Designing an antibody Fv against ferredoxin

The target, ferredoxin: MSSLTCSLVKERCIACGLCAVYAPEIFDYDEEGIVLFTQEPTSTHQYIANDQYDATLKAYQKCPVRAILIEKE

The starting Fv, numbered sequentially along each chain: VH: QVQLVESGGGVVQPGRSLRLSCAASGFTVSDIFMHWVRQAPGKGLEWVAVIIYLTGKKYYTDSVKGRFTISRDNSKNTLYLQMNTLRAEDTAVYYCARHDTETYDYGSMLLDVWGKGTTVTVSS VL: DIQMTQSPSSLSASVGDRVTITCRASQSLYNPVNWYQQKPGKAPKLLIYANDNLESGVPSRFSGSGSGTDFTLTISSLQPEDFATYYCQQNDGIPITFGGGTKVEIK

The predicted pose of the binder on its target:
């Protein structure tokens, strides 16, 4: 079964706030505004539920730096 | 029509301060990324600073950290660059530029609109 | 920081020539590069974004390509209005950085 995996490169994040604009159920921010996963705040990898694929892809596309990476399996 | 107009350039001595302004029309500065880019005489382009519209976070090139401050006044639709402790190597034409995250499907930091620039000369 | 090495630094060409300008990044880039055109005494103008997308109003004789560390801008048939300086720009992270520029001059 195909799945979407999202990875965070936190050192690239510029605290722009766009991730949660496009995918509010997936992304949140630490105290410095650096991206994290809402459900797994300490993880840098998460499998993305099917109903969140489009939102996550949009956040990836709109990120002004490459702090969000995606991989389809 | 979208337009950016810089002002505040001039000739100043090393160690002095100068404040640049960038008046925007045709869009709202608090809705997009705003940048300063400079160009020393006869040289290439050097990115200087960005202010992040959504969070207000600010980032600077290493050579200006601690001396320059980017800011905006949303009521005046104006971007600023406060330049303190100026050095001869700060001599350049300073451009403001915008990056519109809504129009382009790709969020790459592309600078789609530039001002005409304002000249800063730092010399004794 | 990511350095962009642009070559050549200058070139002389005739109207109608095919011109190729290259940029090499100091590390592999995830984001495609952007290209700017600057005429003397003017501000830079966005020419190509995300490697190969022409900004509105840019003639089809301009094209871009590349991935990883190697990127090119091509002018298929040089026109008189194309004599300018061209810059590539990376945006994989802050600071964003530009190539050193390529000045295209009339032969």

All structures and binding outcomes here are predictions from modeled complexes, not measurements.

What follows from heavy Tyr59→Ile/Glu102→Ser, in CDR-H2 and CDR-H3? Predicted binding is essentially unchanged. Ile59 still rests against target Ile14 but lacks the hydroxyl that bonded to its backbone, and heavy Lys57 loses its hydrogen bond to the backbone of target Glu32. Position 102 is peripheral either way. The starting sequence remains the working design.

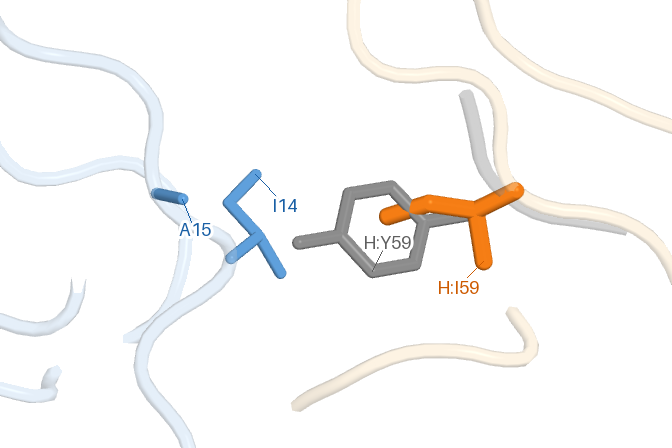
Heavy Tyr59→Ile near target Ile14 and Ala15, with the old side chain gray, the new one orange and target residues blue. Throughout, dashed lines are the polar contacts of just the one model drawn; some don't hold up in repeat predictions, and the text doesn't count them.

How does heavy Lys57→Val in CDR-H2 fare with light Leu29→Ile/Tyr30→His/Asn31→Gln in CDR-L1? The set is computed to be neutral and is dropped. His30 gains hydrogen bonds to target Arg12 and Arg66, and Gln31 reaches the backbone of target Cys63 and Pro64. However, Val57 gives up the Glu32 bond and most contact with target Ala15, so gains and losses may cancel. Position 29 stays off the interface.

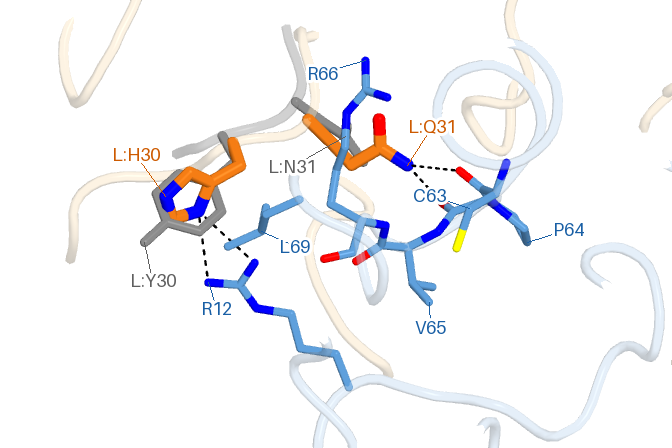
Light Asn31→Gln/Tyr30→His near target Arg12, Cys63, Pro64 and Arg66.

What about heavy Tyr59→Leu with light Asn31→Leu? Predicted binding stays about level, and neither is kept. The leucines trade hydrogen bonds for nonpolar contact, the heavy one with target Ile14 and the light one with target Val65 and Arg66. Both original bonds therefore seem dispensable.

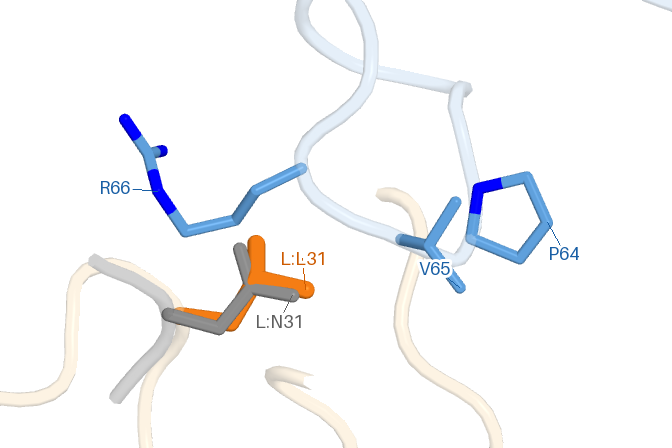
Light Asn31→Leu beside target Pro64, Val65 and Arg66.

What does heavy Ile52→Leu do in CDR-H2? It is predicted to improve binding and enters the working design. Both isomers lie against target Ile14 and Cys16, though leucine, branching farther from the backbone, may fit this loop more comfortably. Elsewhere, the backbone of heavy Glu102 gains a hydrogen bond to target Lys62, while heavy Lys57 loses its Glu32 bond.

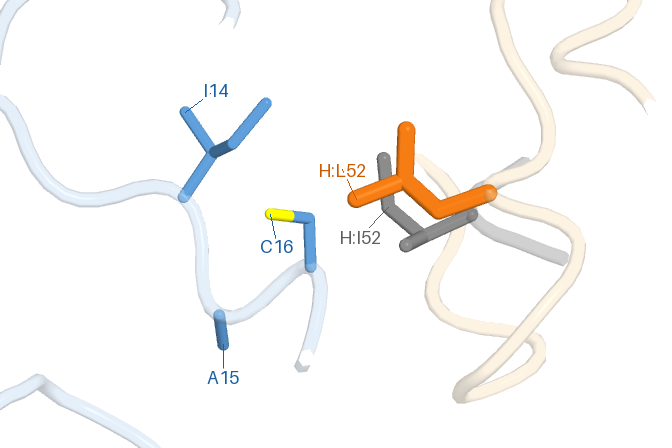
Heavy Ile52→Leu beside target Ile14, Ala15 and Cys16.

How does heavy Phe33→Leu/Leu52→Phe compare? This design is expected to be a weaker binder and is set aside. Leu33, in CDR-H1, no longer reaches target Pro64 as the ring did. Phe52 retains target Ile14 and Cys16, but heavy Thr55 loses contact with Cys16. Either the missing ring or the added bulk could be responsible.

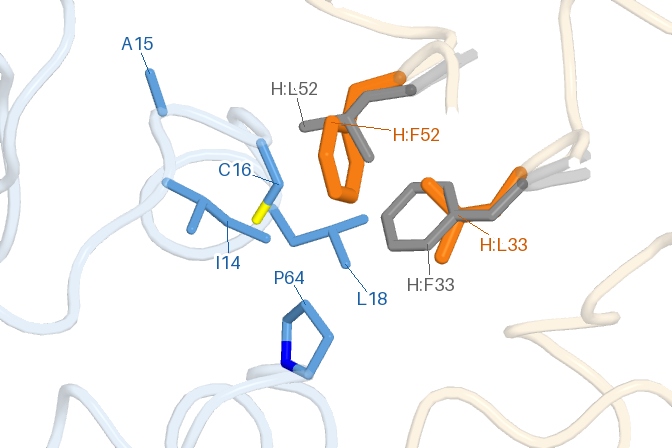
Heavy Leu52→Phe/Phe33→Leu near target Ile14, Cys16, Leu18 and Pro64.

What comes of heavy Gly107→Gln in CDR-H3 with light Asn91→Ser in CDR-L3? Predicted binding is about the same, so the working design stands. Gln107 only grazes target Arg66 and lacks glycine's backbone bond to target Gln61, and the heavy Glu102 bond to Lys62 also goes. Light 91 stays at the fringe of target Pro64 and Val65.

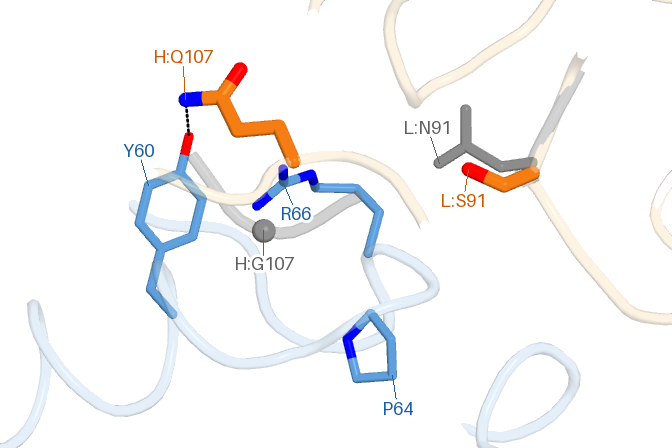
Heavy Gly107→Gln/light Asn91→Ser near target Tyr60, Pro64 and Arg66, with the old binder overlaid on the new pose.

What is the effect of heavy Leu54→Glu in CDR-H2? It is computed to be unfavorable and is rejected. Leucine covers target Gly17 and Leu18, whereas glutamate only skims the area. A carboxylate is costly to strip of water, and this nonpolar patch apparently offers nothing in return.

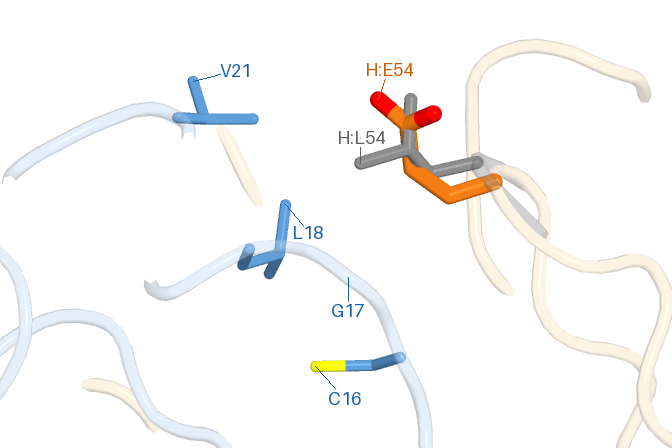
Heavy Leu54→Glu near target Cys16, Gly17, Leu18 and Val21.

What happens with light Gly93→Gln in CDR-L3? Predicted binding hardly moves, and glycine stays. Where glycine only brushed target Val65, glutamine extends to target Arg12, but the heavy Glu102 bond to Lys62 disappears.

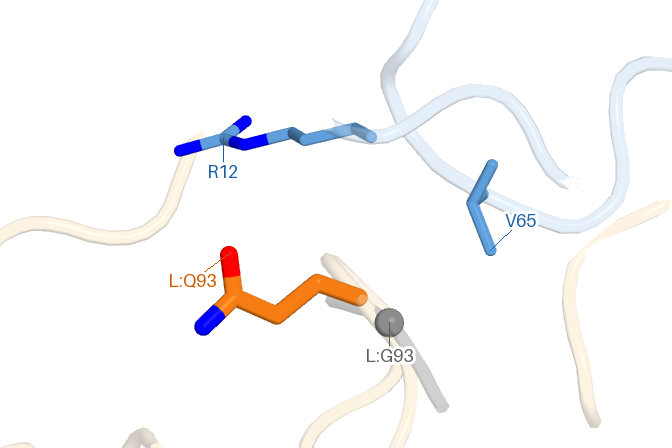
Light Gly93→Gln near target Arg12 and Val65.

How does heavy Thr28→Ser/Gly107→Gln fare? The pair is computed to be neutral and is not adopted. Position 28, in CDR-H1, makes no lasting contact. This time Gln107 keeps the backbone bond to target Gln61 and adds hydrogen bonds to target Tyr60 and Arg66. The contacts do not explain why this brings no gain.

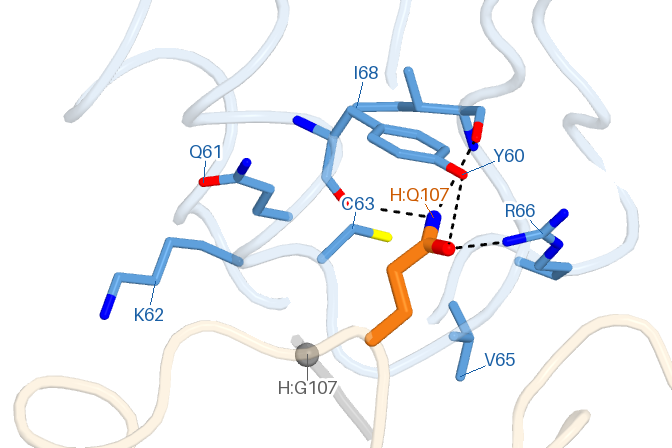
Heavy Gly107→Gln near target Tyr60, Gln61 and Arg66.

What about heavy Tyr106→Ser in CDR-H3 with light Asn31→Thr/Asn91→Ser/Ile94→Gly? The result is expected to be a stronger binder and becomes the working design. Thr31 exchanges a hydrogen bond to target Arg66 for close contact with Val65 and Arg66. The other replaced side chains had only marginal contact in the preceding working design. Meanwhile, heavy Thr101 settles against target Leu18 and heavy Asp105 against target Gln61. Smaller side chains may let CDR-H3 seat better, but no substitution can be credited alone.

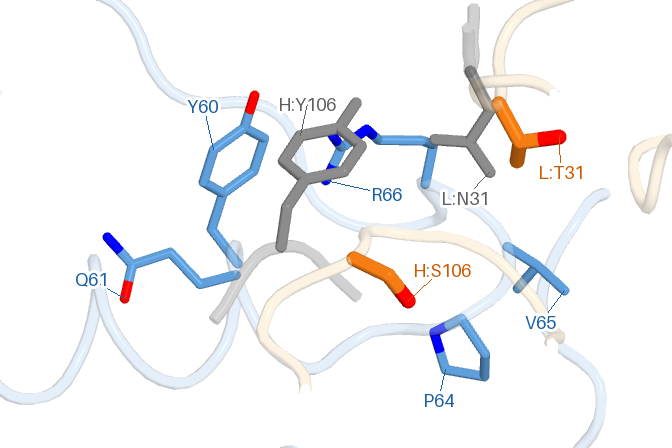
Light Asn31→Thr/heavy Tyr106→Ser near target Gln61, Val65 and Arg66.

What follows from heavy Thr55→Gly/Gly107→Ser? Predicted binding is sharply reduced, and both are discarded. Thr55, in CDR-H2, bonded to the backbone of target Ala15 and leaned on Cys16, while Gly107 lay loosely by target Gln61 and Arg66. Losing the threonine anchor is a plausible cause, but the new complex is too uncertain to interpret.

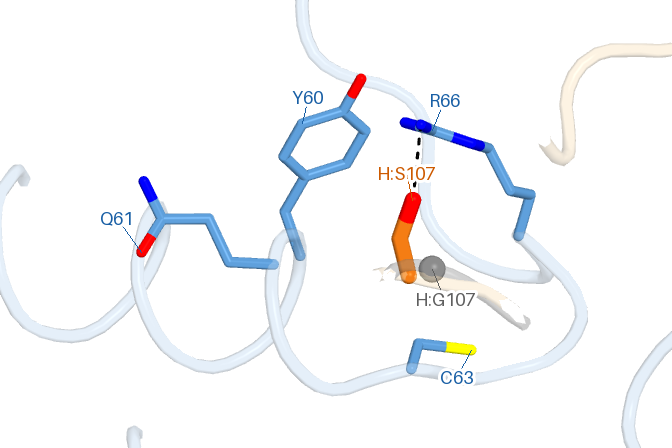
Heavy Gly107→Ser near target Tyr60, Gln61, Cys63 and Arg66.

What does heavy Thr103→Glu/Gly107→Gln do in CDR-H3? Predicted binding is improved, and both are carried forward. Gln107 fills space by target Tyr60, Gln61 and Arg66, hydrogen-bonding to Tyr60 and, backbone to backbone, to Gln61. Glu103 is as peripheral as threonine was, though its charge may suit nearby target Lys62. Light Tyr30 gains a backbone bond to Arg66, while heavy Met109 loses one to target Pro64. Since Gln107 appeared earlier in neutral designs, the benefit may depend on Glu103 or the intervening changes.

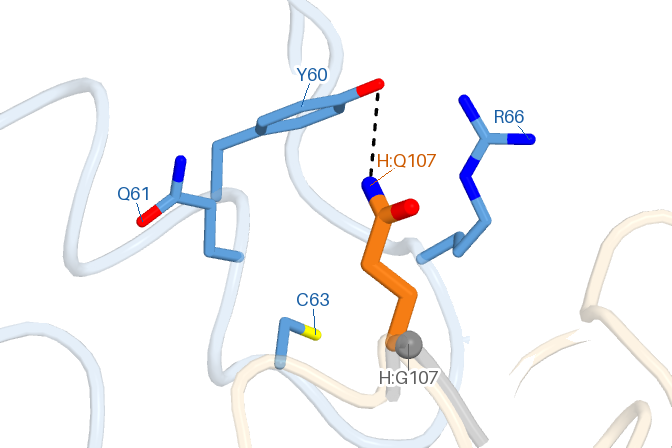
Heavy Gly107→Gln beside target Tyr60, Gln61, Cys63 and Arg66.

How does heavy Phe33→Met/Gln107→Phe compare? It is predicted to impair binding severely and is dropped. Phe33 spanned target Cys16, Leu18 and Pro64, and the Gln107 side chain supplied hydrogen bonding that phenylalanine cannot. No reliable binding arrangement emerges, so the two effects cannot be separated.

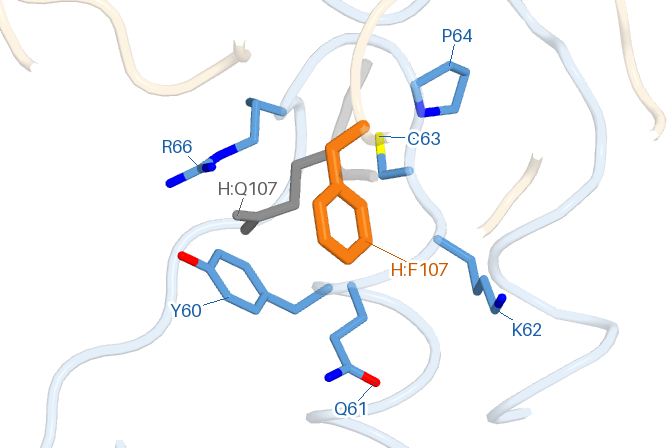
Heavy Gln107→Phe near target Tyr60, Gln61 and Arg66.

What comes of heavy Ile32→Ala in CDR-H1 with light Pro95→Ser in CDR-L3? The pair is expected to help and joins the working design. Neither position holds contact with the target before or after, so contacts offer no explanation. An indirect effect on loop shape is possible.

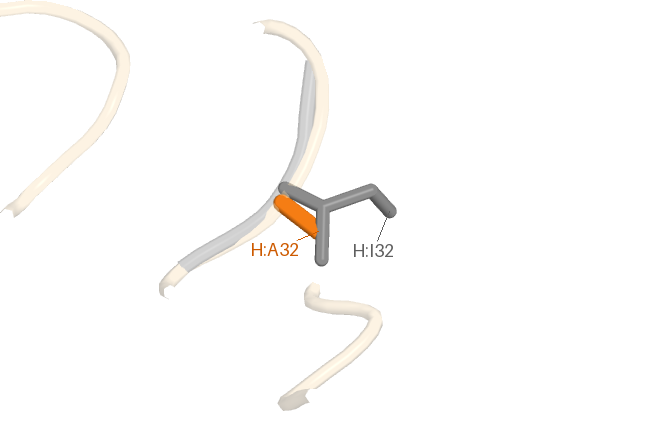
Heavy Ile32→Ala, with no target residue near enough to show.

What is the effect of heavy Leu54→Ile with light Tyr30→Arg? The combination is expected to hurt and is not kept. Ile54 retains target Gly17 and Leu18 but misses Val21, on a target helix, which leucine now reaches. Arg30 loses tyrosine's contact with target Val65 and puts a positive charge beside target Arg12. A new salt bridge from light Asp92 to Arg12 apparently does not compensate.

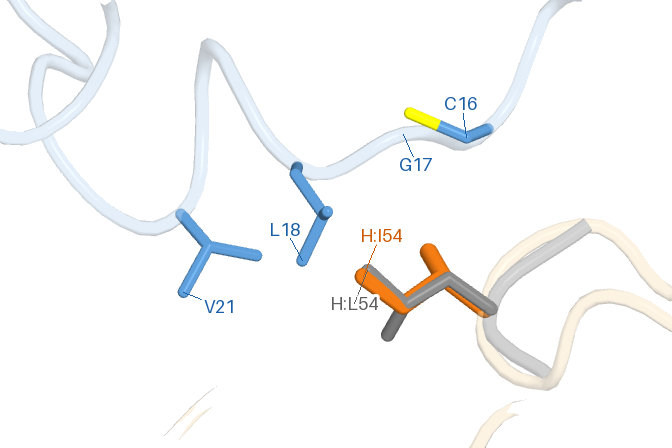
Heavy Leu54→Ile near target Gly17, Leu18 and Val21.

What happens with heavy Thr101→Ala in CDR-H3? Predicted binding is reduced, so threonine stays. It rests on target Leu18 and bonds through its backbone to target Lys62, whereas alanine scarcely meets either. Heavy Tyr53 picks up Leu18, but the backbone bonds from heavy Tyr104 to Lys62 and heavy Gln107 to target Gln61 vanish. This suggests that Thr101 helps position the whole loop.

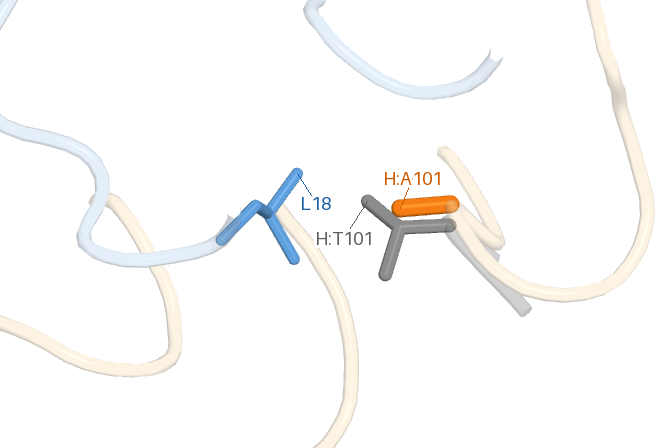
Heavy Thr101→Ala beside target Leu18.

How does heavy Asp105→Asn in CDR-H3 fare with light Ser91→Leu? This design is expected to be a much weaker binder and is rejected. Asp105 forms salt bridges with Lys58 and Lys62 on a target helix, which neutral asparagine replaces with only hydrogen bonding to Lys62. Leu91 presses on target Val65, which serine only brushed, and the heavy Tyr104 and Gln107 backbone bonds are lost. Lost charge pairing is a likely contributor, though crowding by Leu91 may share the blame.

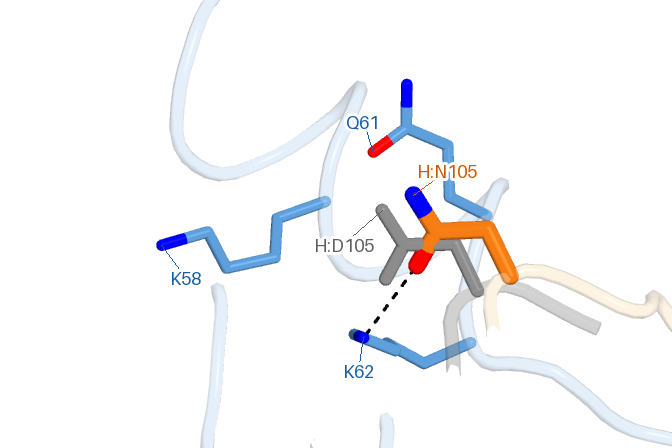
Heavy Asp105→Asn near target Lys58, Gln61 and Lys62.

The best design overall carries heavy Ile32→Ala/Ile52→Leu/Thr103→Glu/Tyr106→Ser/Gly107→Gln and light Asn31→Thr/Asn91→Ser/Ile94→Gly/Pro95→Ser. It is expected to be a far stronger binder than the start, and its interface is modeled with confidence.

Its sequence: VH: QVQLVESGGGVVQPGRSLRLSCAASGFTVSDAFMHWVRQAPGKGLEWVAVILYLTGKKYYTDSVKGRFTISRDNSKNTLYLQMNTLRAEDTAVYYCARHDTEEYDSQSMLLDVWGKGTTVTVSS VL: DIQMTQSPSSLSASVGDRVTITCRASQSLYTPVNWYQQKPGKAPKLLIYANDNLESGVPSRFSGSGSGTDFTLTISSLQPEDFATYYCQQSDGGSITFGGGTKVEIK

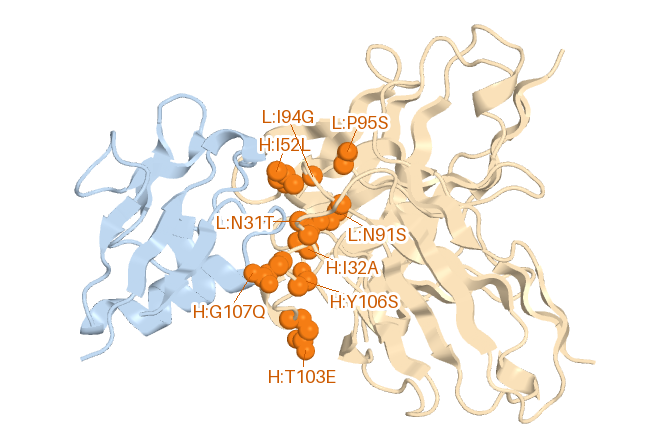
The whole final complex, with the target pale blue, the binder pale orange and side chains that differ from the start as orange spheres.

For the target surface from Ile14 to Leu18, with Val21 and Pro64, the predictions favor well-fitted nonpolar side chains: heavy Phe33, Leu52 and Leu54, with heavy Thr55 bonding to the backbone and heavy Thr101 resting on Leu18. The target helix bearing Lys58, Tyr60, Gln61 and Lys62 calls for polar partners, namely an acid at heavy 105, glutamine at heavy 107 in this setting, and the CDR-H3 backbone. Light Tyr30 and Thr31 cover the edge around target Arg12, Val65 and Arg66, while heavy 57 and 59 and light 31 and 93 appear tolerant.

The predictions argue most directly against glutamate at heavy 54 and alanine at heavy 101. On the less certain evidence of combined substitutions, they also disfavor replacing heavy Phe33 or Thr55, neutralizing heavy Asp105, placing phenylalanine at heavy 52 or 107 or leucine at light 91, and putting a positive charge beside target Arg12.